Designing a minibinder against a bacterial ester cyclase

The target was a bacterial ester cyclase, with this sequence: MNIREAARDLYAAIDRQDWDTLSSLASLDLAVHLGSAGPVGLDEWQKSLAEFFAGFPDAHHVIDDYVSDAGRVVTRCRFQGTHTGMFHGVKPSGNRVSVGAIHIDRFEGDLLIEHFGQLDGLGLLRQIGAI

The starting binder was: GLSAEILLEIFFFFVFVPEDVKELVGGDSDYPFTREDILELMELRNEFFEKAYEKIKESGKVNEEPFREAEELLVEAVKKILEKKK

The predicted pose of the binder on its target:
């Protein structure tokens, strides 16, 4: 398996909001790390992604760099979109955003088994004029 | 700017959803975090994950340990802020 292609396919599915494809790429035992909280599964991750797309319906990832080894890939990317929807009580600003993100994805048997994600939330809030 | 209440909701959405912190923030009017505390935590999280990424790039060894360490550092930062509120 080409691990970099697998990562691109994963983020393309997320960007299309293609939850069926995302589900087919994920292990039943998928662990998603969204911060300092313990891991969540696919259902919680899809809910979190859907809430984000409610605020930024055209959001997408631009992958700038990969570091990969033995079934793992770290991506350095920019998350880009336009704040055209309500996002956690913040009225749409109409502003375009571009913020950094760092992910590590572990694949086992062609399925995603573990995901760590970090997005520059502070930069996002600044770019939509919330702070 | 955003109220502390809205900013905290966004923080929990993006950055941090710890069960023990949720238990401490029990009442509607009793938030332990100020606006400045939340902004500091967001800044620290960026710093911790940037350092984790740099460790992986410098070593060329790809694994989850630097990211788990970054999560632990963030939990420690949250606990320090909570201790100041006692």
């Amino acid at each position: 398996m080409n691990i970099r292609e697998a990562a691109r396919d994963l983020y393309a599915a997320i960007d299309r909001q293609d939850w069926d494809t995302l589900s087919s790429l994920a292990s039943l035992d998928l662990a998603v790390h969204l911060g300092s909280a313990g891991p969540v599964g696919l259902d919680e991750w899809q809910k979190s992604l859907a809430e984000f797309f409610a605020g930024f319906p055209d959001a997408h990832h631009v992958i700038d760099d990969y570091v990969s080894d033995a079934g793992r890939v770290v991506t350095r990317c920019r998350f880009q979109g336009t704040h055209t929807g309500m996002f956690h009580g913040v009225k749409p600003s109409g502003n375009r955003v571009s913020v950094g993100a760092i992910h590590i994805d572990r694949f086992e048997g062609d399925l995603l088994i573990e995901h760590f994600g970090q997005l520059d939330g502070l930069g996002l809030l600044r770019q939509i004029g919330a702070i | 700017g955003l109220s502390a209440e809205i900013l905290l909701e966004i923080f929990f959405f993006f950055v941090f959803v710890p069960e023990d912190v949720k238990e401490l923030v029990g009442g509607d009017s009793d938030y332990p975090f100020t606006r400045e505390d939340i902004l500091e935590l967001m800044e620290l999280r960026n710093e911790f994950f940037e350092k984790a990424y740099e460790k992986i790039k410098e070593s060329g060894k790809v694994n989850e340990e630097p990211f788990r360490e970054a999560e632990e550092l963030l939990v420690e930062a949250v606990k320090k802020i909570l201790e100041k509120k006692k």

All structures and binding effects here were predicted from modelled interfaces, and none was measured.

1. We began with Tyr53His in the binder's third helix. The tyrosine hydrogen-bonded to the target's Asp65 and lay against Val74, Arg76 and Ile102. Against the starting design, the substitution likely lost on binding. Histidine kept only Arg76 and Ile102, and the binder settled differently. The shorter side chain probably could not reach Asp65.

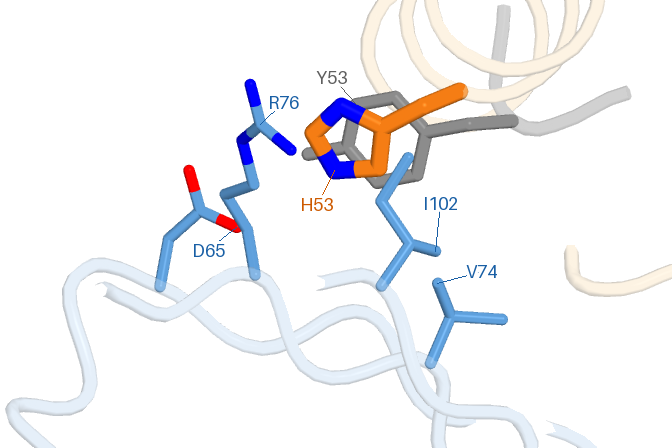
Tyr53His, old side chain gray and new orange, with the target's Asp65, Val74, Arg76 and Ile102 in blue. In every panel, a dashed line is a polar contact in that particular model; only those that persist from model to model count as bonds in the text.

2. Glu71Gln changed a fourth-helix residue resting on the target's Gly35 and Ser36. The binder's predicted hold was essentially unchanged. Glutamine only grazed the target's Phe116, so neither the charge nor the original contacts seemed essential.

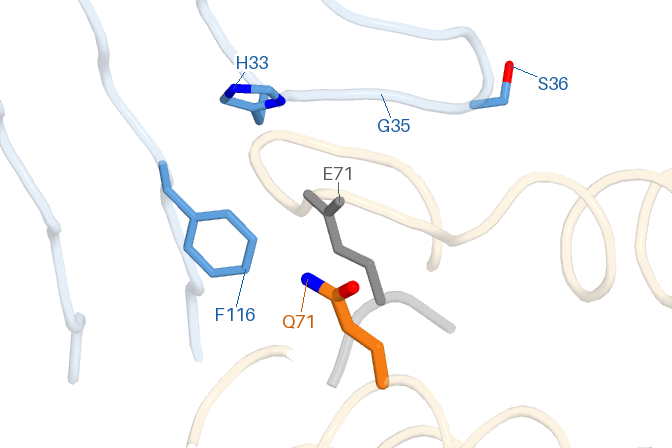
Glu71Gln with the target's His33, Gly35, Ser36 and Phe116.

3. Phe13Leu replaced a first-helix ring that touched the target's Ser48, Glu51, Phe52, Phe87 and His88. The variant was expected to bind about as well as the starting design. Leucine kept Phe52 and Phe87, perhaps enough nonpolar contact in this setting.

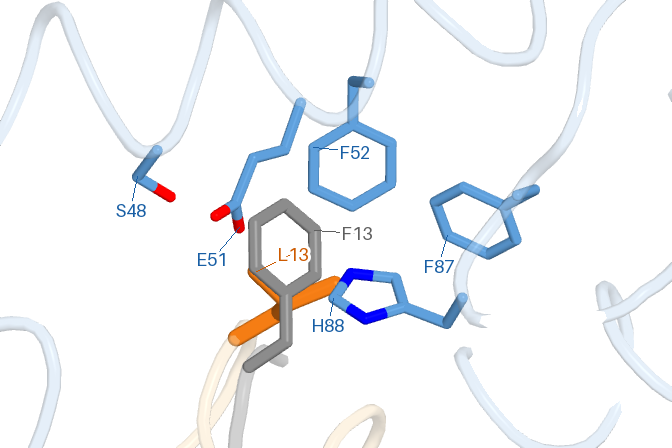
Phe13Leu with the target's Ser48, Glu51, Phe52, Phe87 and His88.

4. Phe16Pro fell in the loop after the first helix, where phenylalanine leaned on the target's Ser36. It likely won on binding by a wide margin. Proline met the target's Leu34, and backbone hydrogen bonds formed with Ser36 and Ala37. Proline restricts the backbone and may have held the loop in a shape suited to that pairing. This became the best design so far.

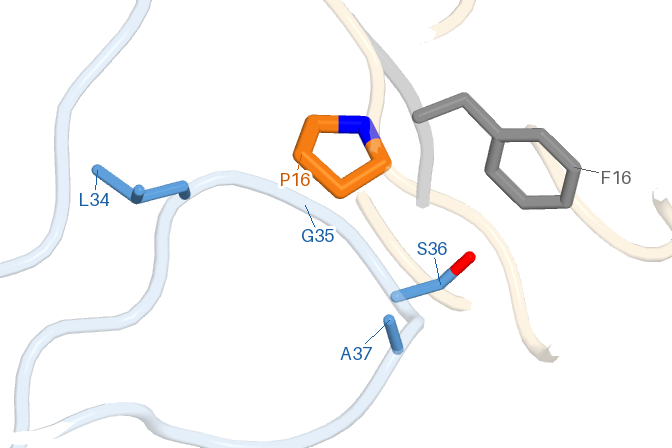
Phe16Pro with the target's Leu34, Gly35, Ser36 and Ala37.

5. Val62Ala altered the loop before the fourth helix, which touched the target's Val67, Ser68, Asp69 and Arg72. The modelled hold was weaker. Alanine kept the same neighbours, but the binder's distant Pro16 lost its bond to the target's Ala37. Valine's size may have helped seat the binder, though the local contacts did not show how.

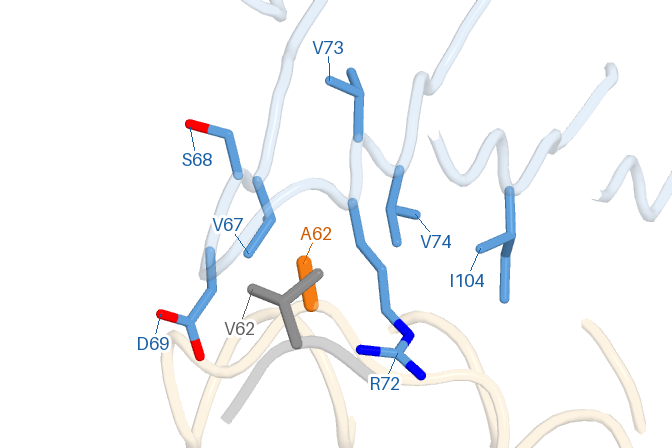
Val62Ala with the target's Val67, Ser68, Asp69 and Arg72.

6. Glu71Gly removed a side chain that now lay on the target's Phe116. The variant was predicted to bind less tightly than the best design so far. Glycine made no lasting contact, and the binder's Arg45 lost its hydrogen bonds to the backbone of the target's Leu34 and Gly117. Since glutamine had been tolerated, glycine's tendency to loosen helices was a likelier cause than the missing charge.

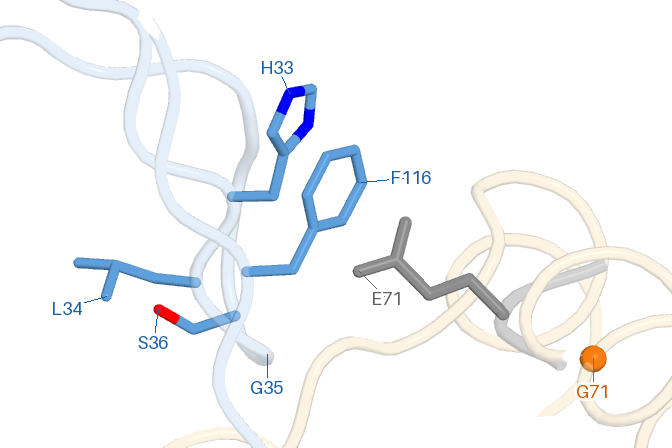
Glu71Gly with the target's His33, Gly35, Ser36 and Phe116.

7. Glu64Arg reversed a charge in the fourth helix. The glutamate formed salt bridges with the target's Arg72 and Arg106 and touched Ile104 and Phe116, though it also sat near Glu114. The substitution likely lost on binding. Arginine paired with Glu114 and touched His33, which apparently did not repay giving up the target's arginines.

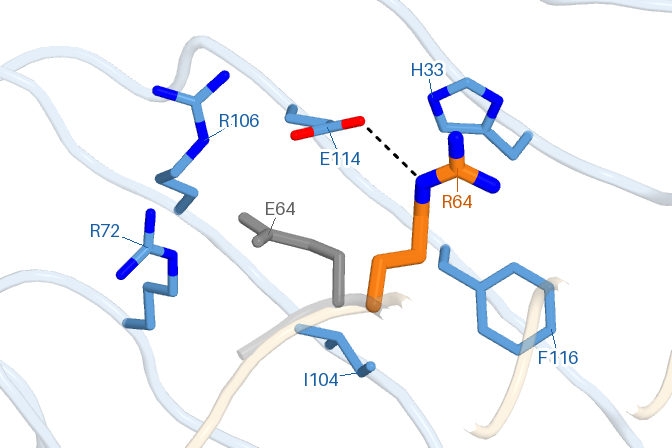
Glu64Arg with the target's His33, Arg72, Arg106 and Glu114.

8. Ile56Glu changed a third-helix residue nestled against the target's Val67 and Val74. The predicted hold was far weaker. Glutamate only brushed Val67, and the binder's Pro16 lost its backbone bonds. These valines offered a charge no partner, which probably unsettled the wider interface.

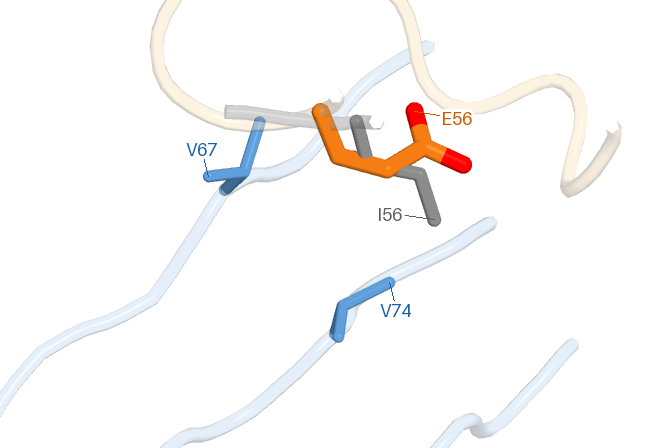
Ile56Glu with the target's Val67 and Val74.

9. Phe14Gln took us back to the first helix, where the ring sat among the target's Phe52, Phe87, Leu119, Gly121 and Leu124. The variant was expected to bind less tightly. Glutamine made only glancing contacts, and the binder's Phe13 came away from Phe52 and Phe87. A flexible amide seemed a poor filler for this greasy pocket.

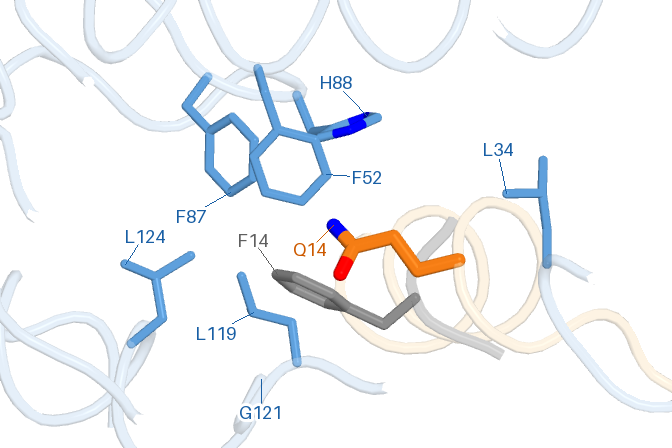
Phe14Gln with the target's Leu34, Phe52, Phe87, Leu119, Gly121 and Leu124.

10. Phe14Ile put a branched hydrocarbon in place of the ring in that pocket. Against the best design so far, it likely lost on binding. Isoleucine just skimmed the target's Leu34, Leu119 and Gly121. Being nonpolar was apparently not enough without the ring's size and shape.

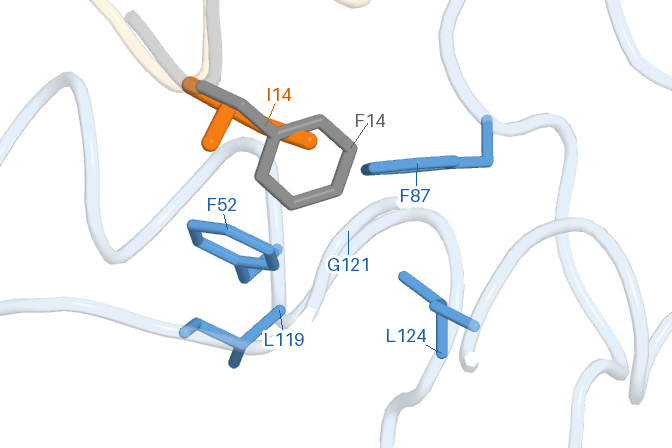
Phe14Ile with the target's Phe52, Phe87, Leu119, Gly121 and Leu124.

11. Phe14Ala cut the same pocket residue down to a methyl group. The computed hold was much weaker. Alanine kept no regular contact, and the binder's Pro16 lost its bonds to the target's Ser36 and Ala37. This suggested that the ring also helped anchor the adjoining loop.

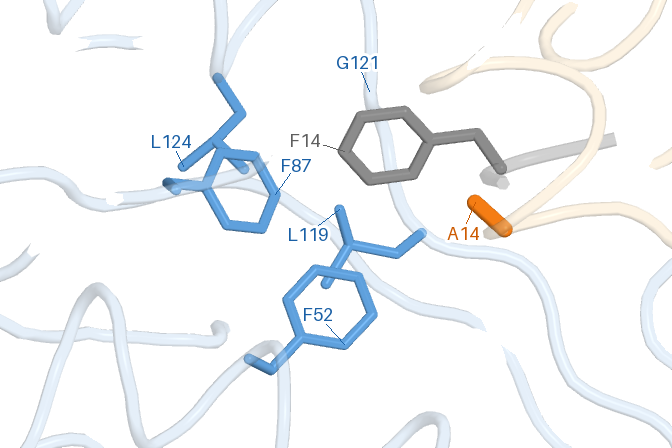
Phe14Ala with the target's Phe52, Phe87, Leu119, Gly121 and Leu124.

12. Val62Ile enlarged the loop residue beside the target's Val67, Ser68, Asp69 and Arg72. The variant was predicted to bind less tightly. Isoleucine added the target's Val74, but the binder's Phe67 left that residue and its Ile56 left Val67. With both smaller and larger side chains faring worse, valine seemed the closest fit.

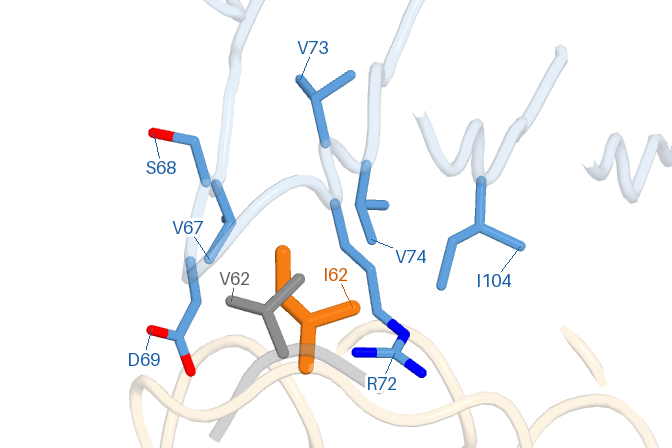
Val62Ile with the target's Val67, Ser68, Asp69, Arg72 and Val74.

13. Phe14Thr swapped the ring by the target's Phe52, Phe87 and Leu124 for a small polar group. It likely lost heavily on binding. Threonine touched the target's Leu119 and Gly121 and made a backbone hydrogen bond to Leu119, but the binder's Pro16 again lost its backbone bonds. The new bond apparently could not compensate for an underfilled pocket.

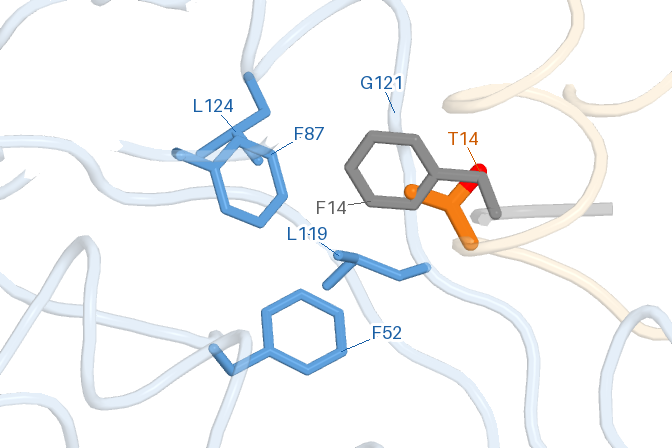
Phe14Thr with the target's Phe52, Phe87, Leu119, Gly121 and Leu124.

14. Leu7Ala shortened a first-helix residue that lightly brushed the target's Leu125 and Ile131. The predicted hold was weaker. Alanine fell out of contact, and the binder's Leu2 left the target's Val90. Leucine may have helped position this end of the binder, though such faint contacts explained little.

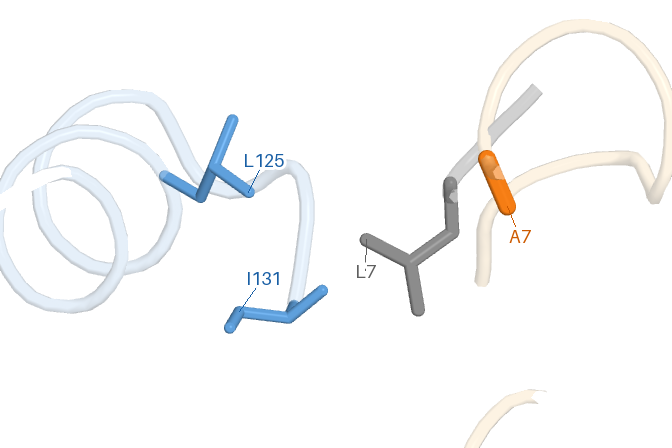
Leu7Ala with the target's Leu125 and Ile131.

15. Phe49Trp enlarged a third-helix ring lying on the target's Gly117 and Gln118. The variant was expected to bind more tightly than the best design so far. Tryptophan kept both contacts and also reached Ile102 and Phe116. Covering more of this nonpolar strand surface probably outweighed losses nearby, including the bond from the binder's Arg45 to Gly117. We carried it forward alongside Pro16.

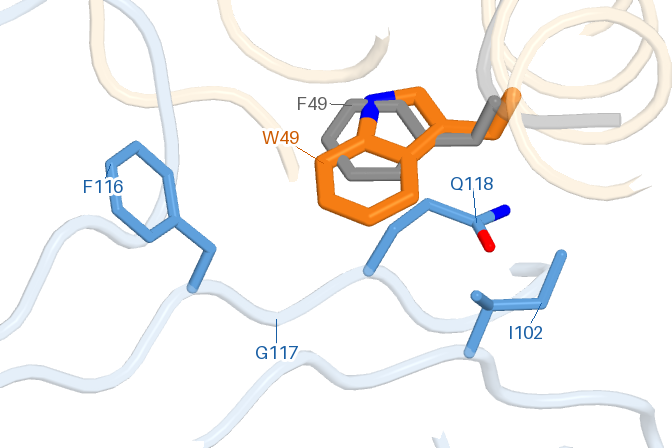
Phe49Trp with the target's Ile102, Phe116, Gly117 and Gln118.

16. Phe13Leu returned, now in the Phe16Pro/Phe49Trp design, where the ring still touched the target's Ser48, Glu51, Phe52, Phe87 and His88. This time it likely lost on binding. Leucine kept Phe87 and His88 but not Phe52, and the binder's Pro16 lost its backbone bonds. The earlier tie predated those bonds, so the ring may have mattered more once it had that loop to support.

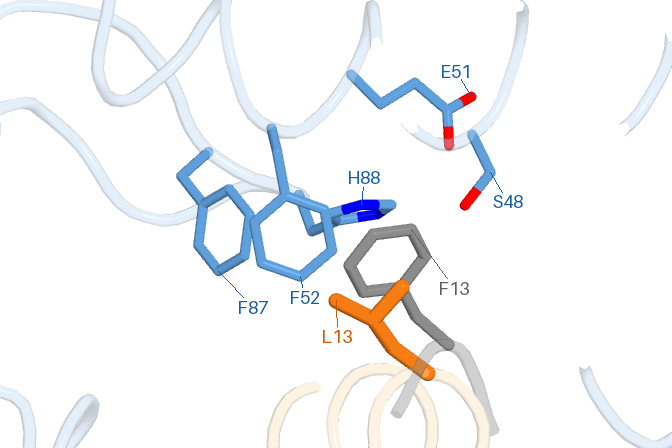
Phe13Leu with the target's Ser48, Glu51, Phe52, Phe87 and His88.

17. Glu50Arg reversed a third-helix charge that formed a salt bridge with the target's Arg76. The modelled hold was about the same, so we kept glutamate. Arginine lost the bridge and only grazed the target's Ile102. The pair may have contributed little, as is common for salt bridges exposed to water.

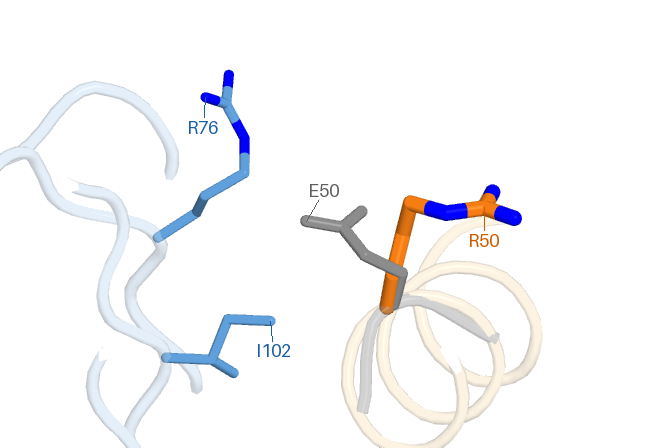
Glu50Arg with the target's Arg76 and Ile102.

18. Phe13Asp placed a small acid where the ring had spanned the target's Ser48, Glu51, Phe52, Phe87 and His88. The variant was predicted to bind far less tightly. Aspartate hydrogen-bonded to His88 and lost the other partners. It probably gave up too much nonpolar contact, and the target's Glu51 may have repelled it.

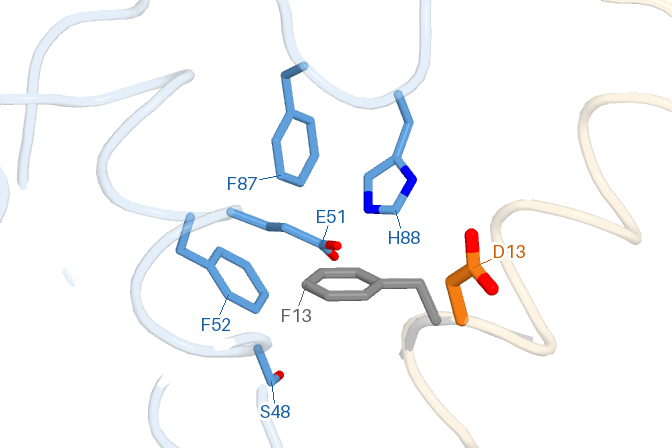
Phe13Asp with the target's Ser48, Glu51, Phe52, Phe87 and His88.

The best design overall was Phe16Pro/Phe49Trp, predicted to bind far better than the starting binder, with a confidently modelled interface: GLSAEILLEIFFFFVPVPEDVKELVGGDSDYPFTREDILELMELRNEFWEKAYEKIKESGKVNEEPFREAEELLVEAVKKILEKKK

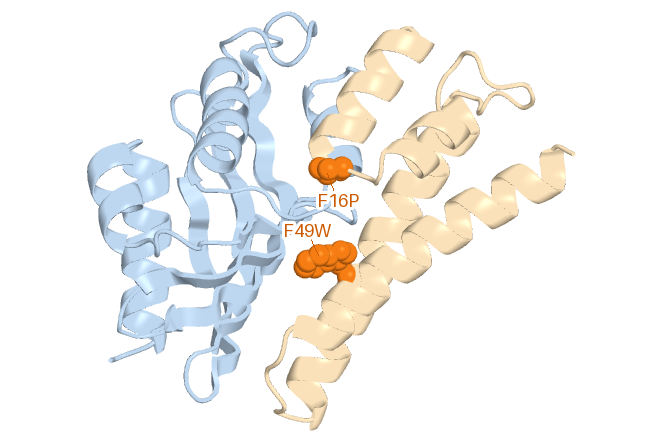
The final complex, target pale blue and binder pale orange, with the changed side chains, Pro16 and Trp49, as orange spheres.

So what did this target want? The predictions favored aromatic rings at binder positions 13 and 14, against the target's Phe52 and Phe87, followed by Pro16, whose backbone paired with the target's Ser36 and Ala37. Along the target's strands, they favored a broad Trp49 over Ile102 and Phe116, Tyr53 reaching Asp65, a nonpolar Ile56 by Val67, a snug Val62 and an acidic Glu64 facing Arg72. The binder's Leu7 also appeared worth keeping, whereas its charges at 50 and 71 seemed dispensable.

The predictions argued against shrinking the aromatic anchors, putting acids on nonpolar patches, reversing the charge at binder position 64 and placing glycine at 71. They also favored rechecking a tolerated substitution whenever the design around it changed.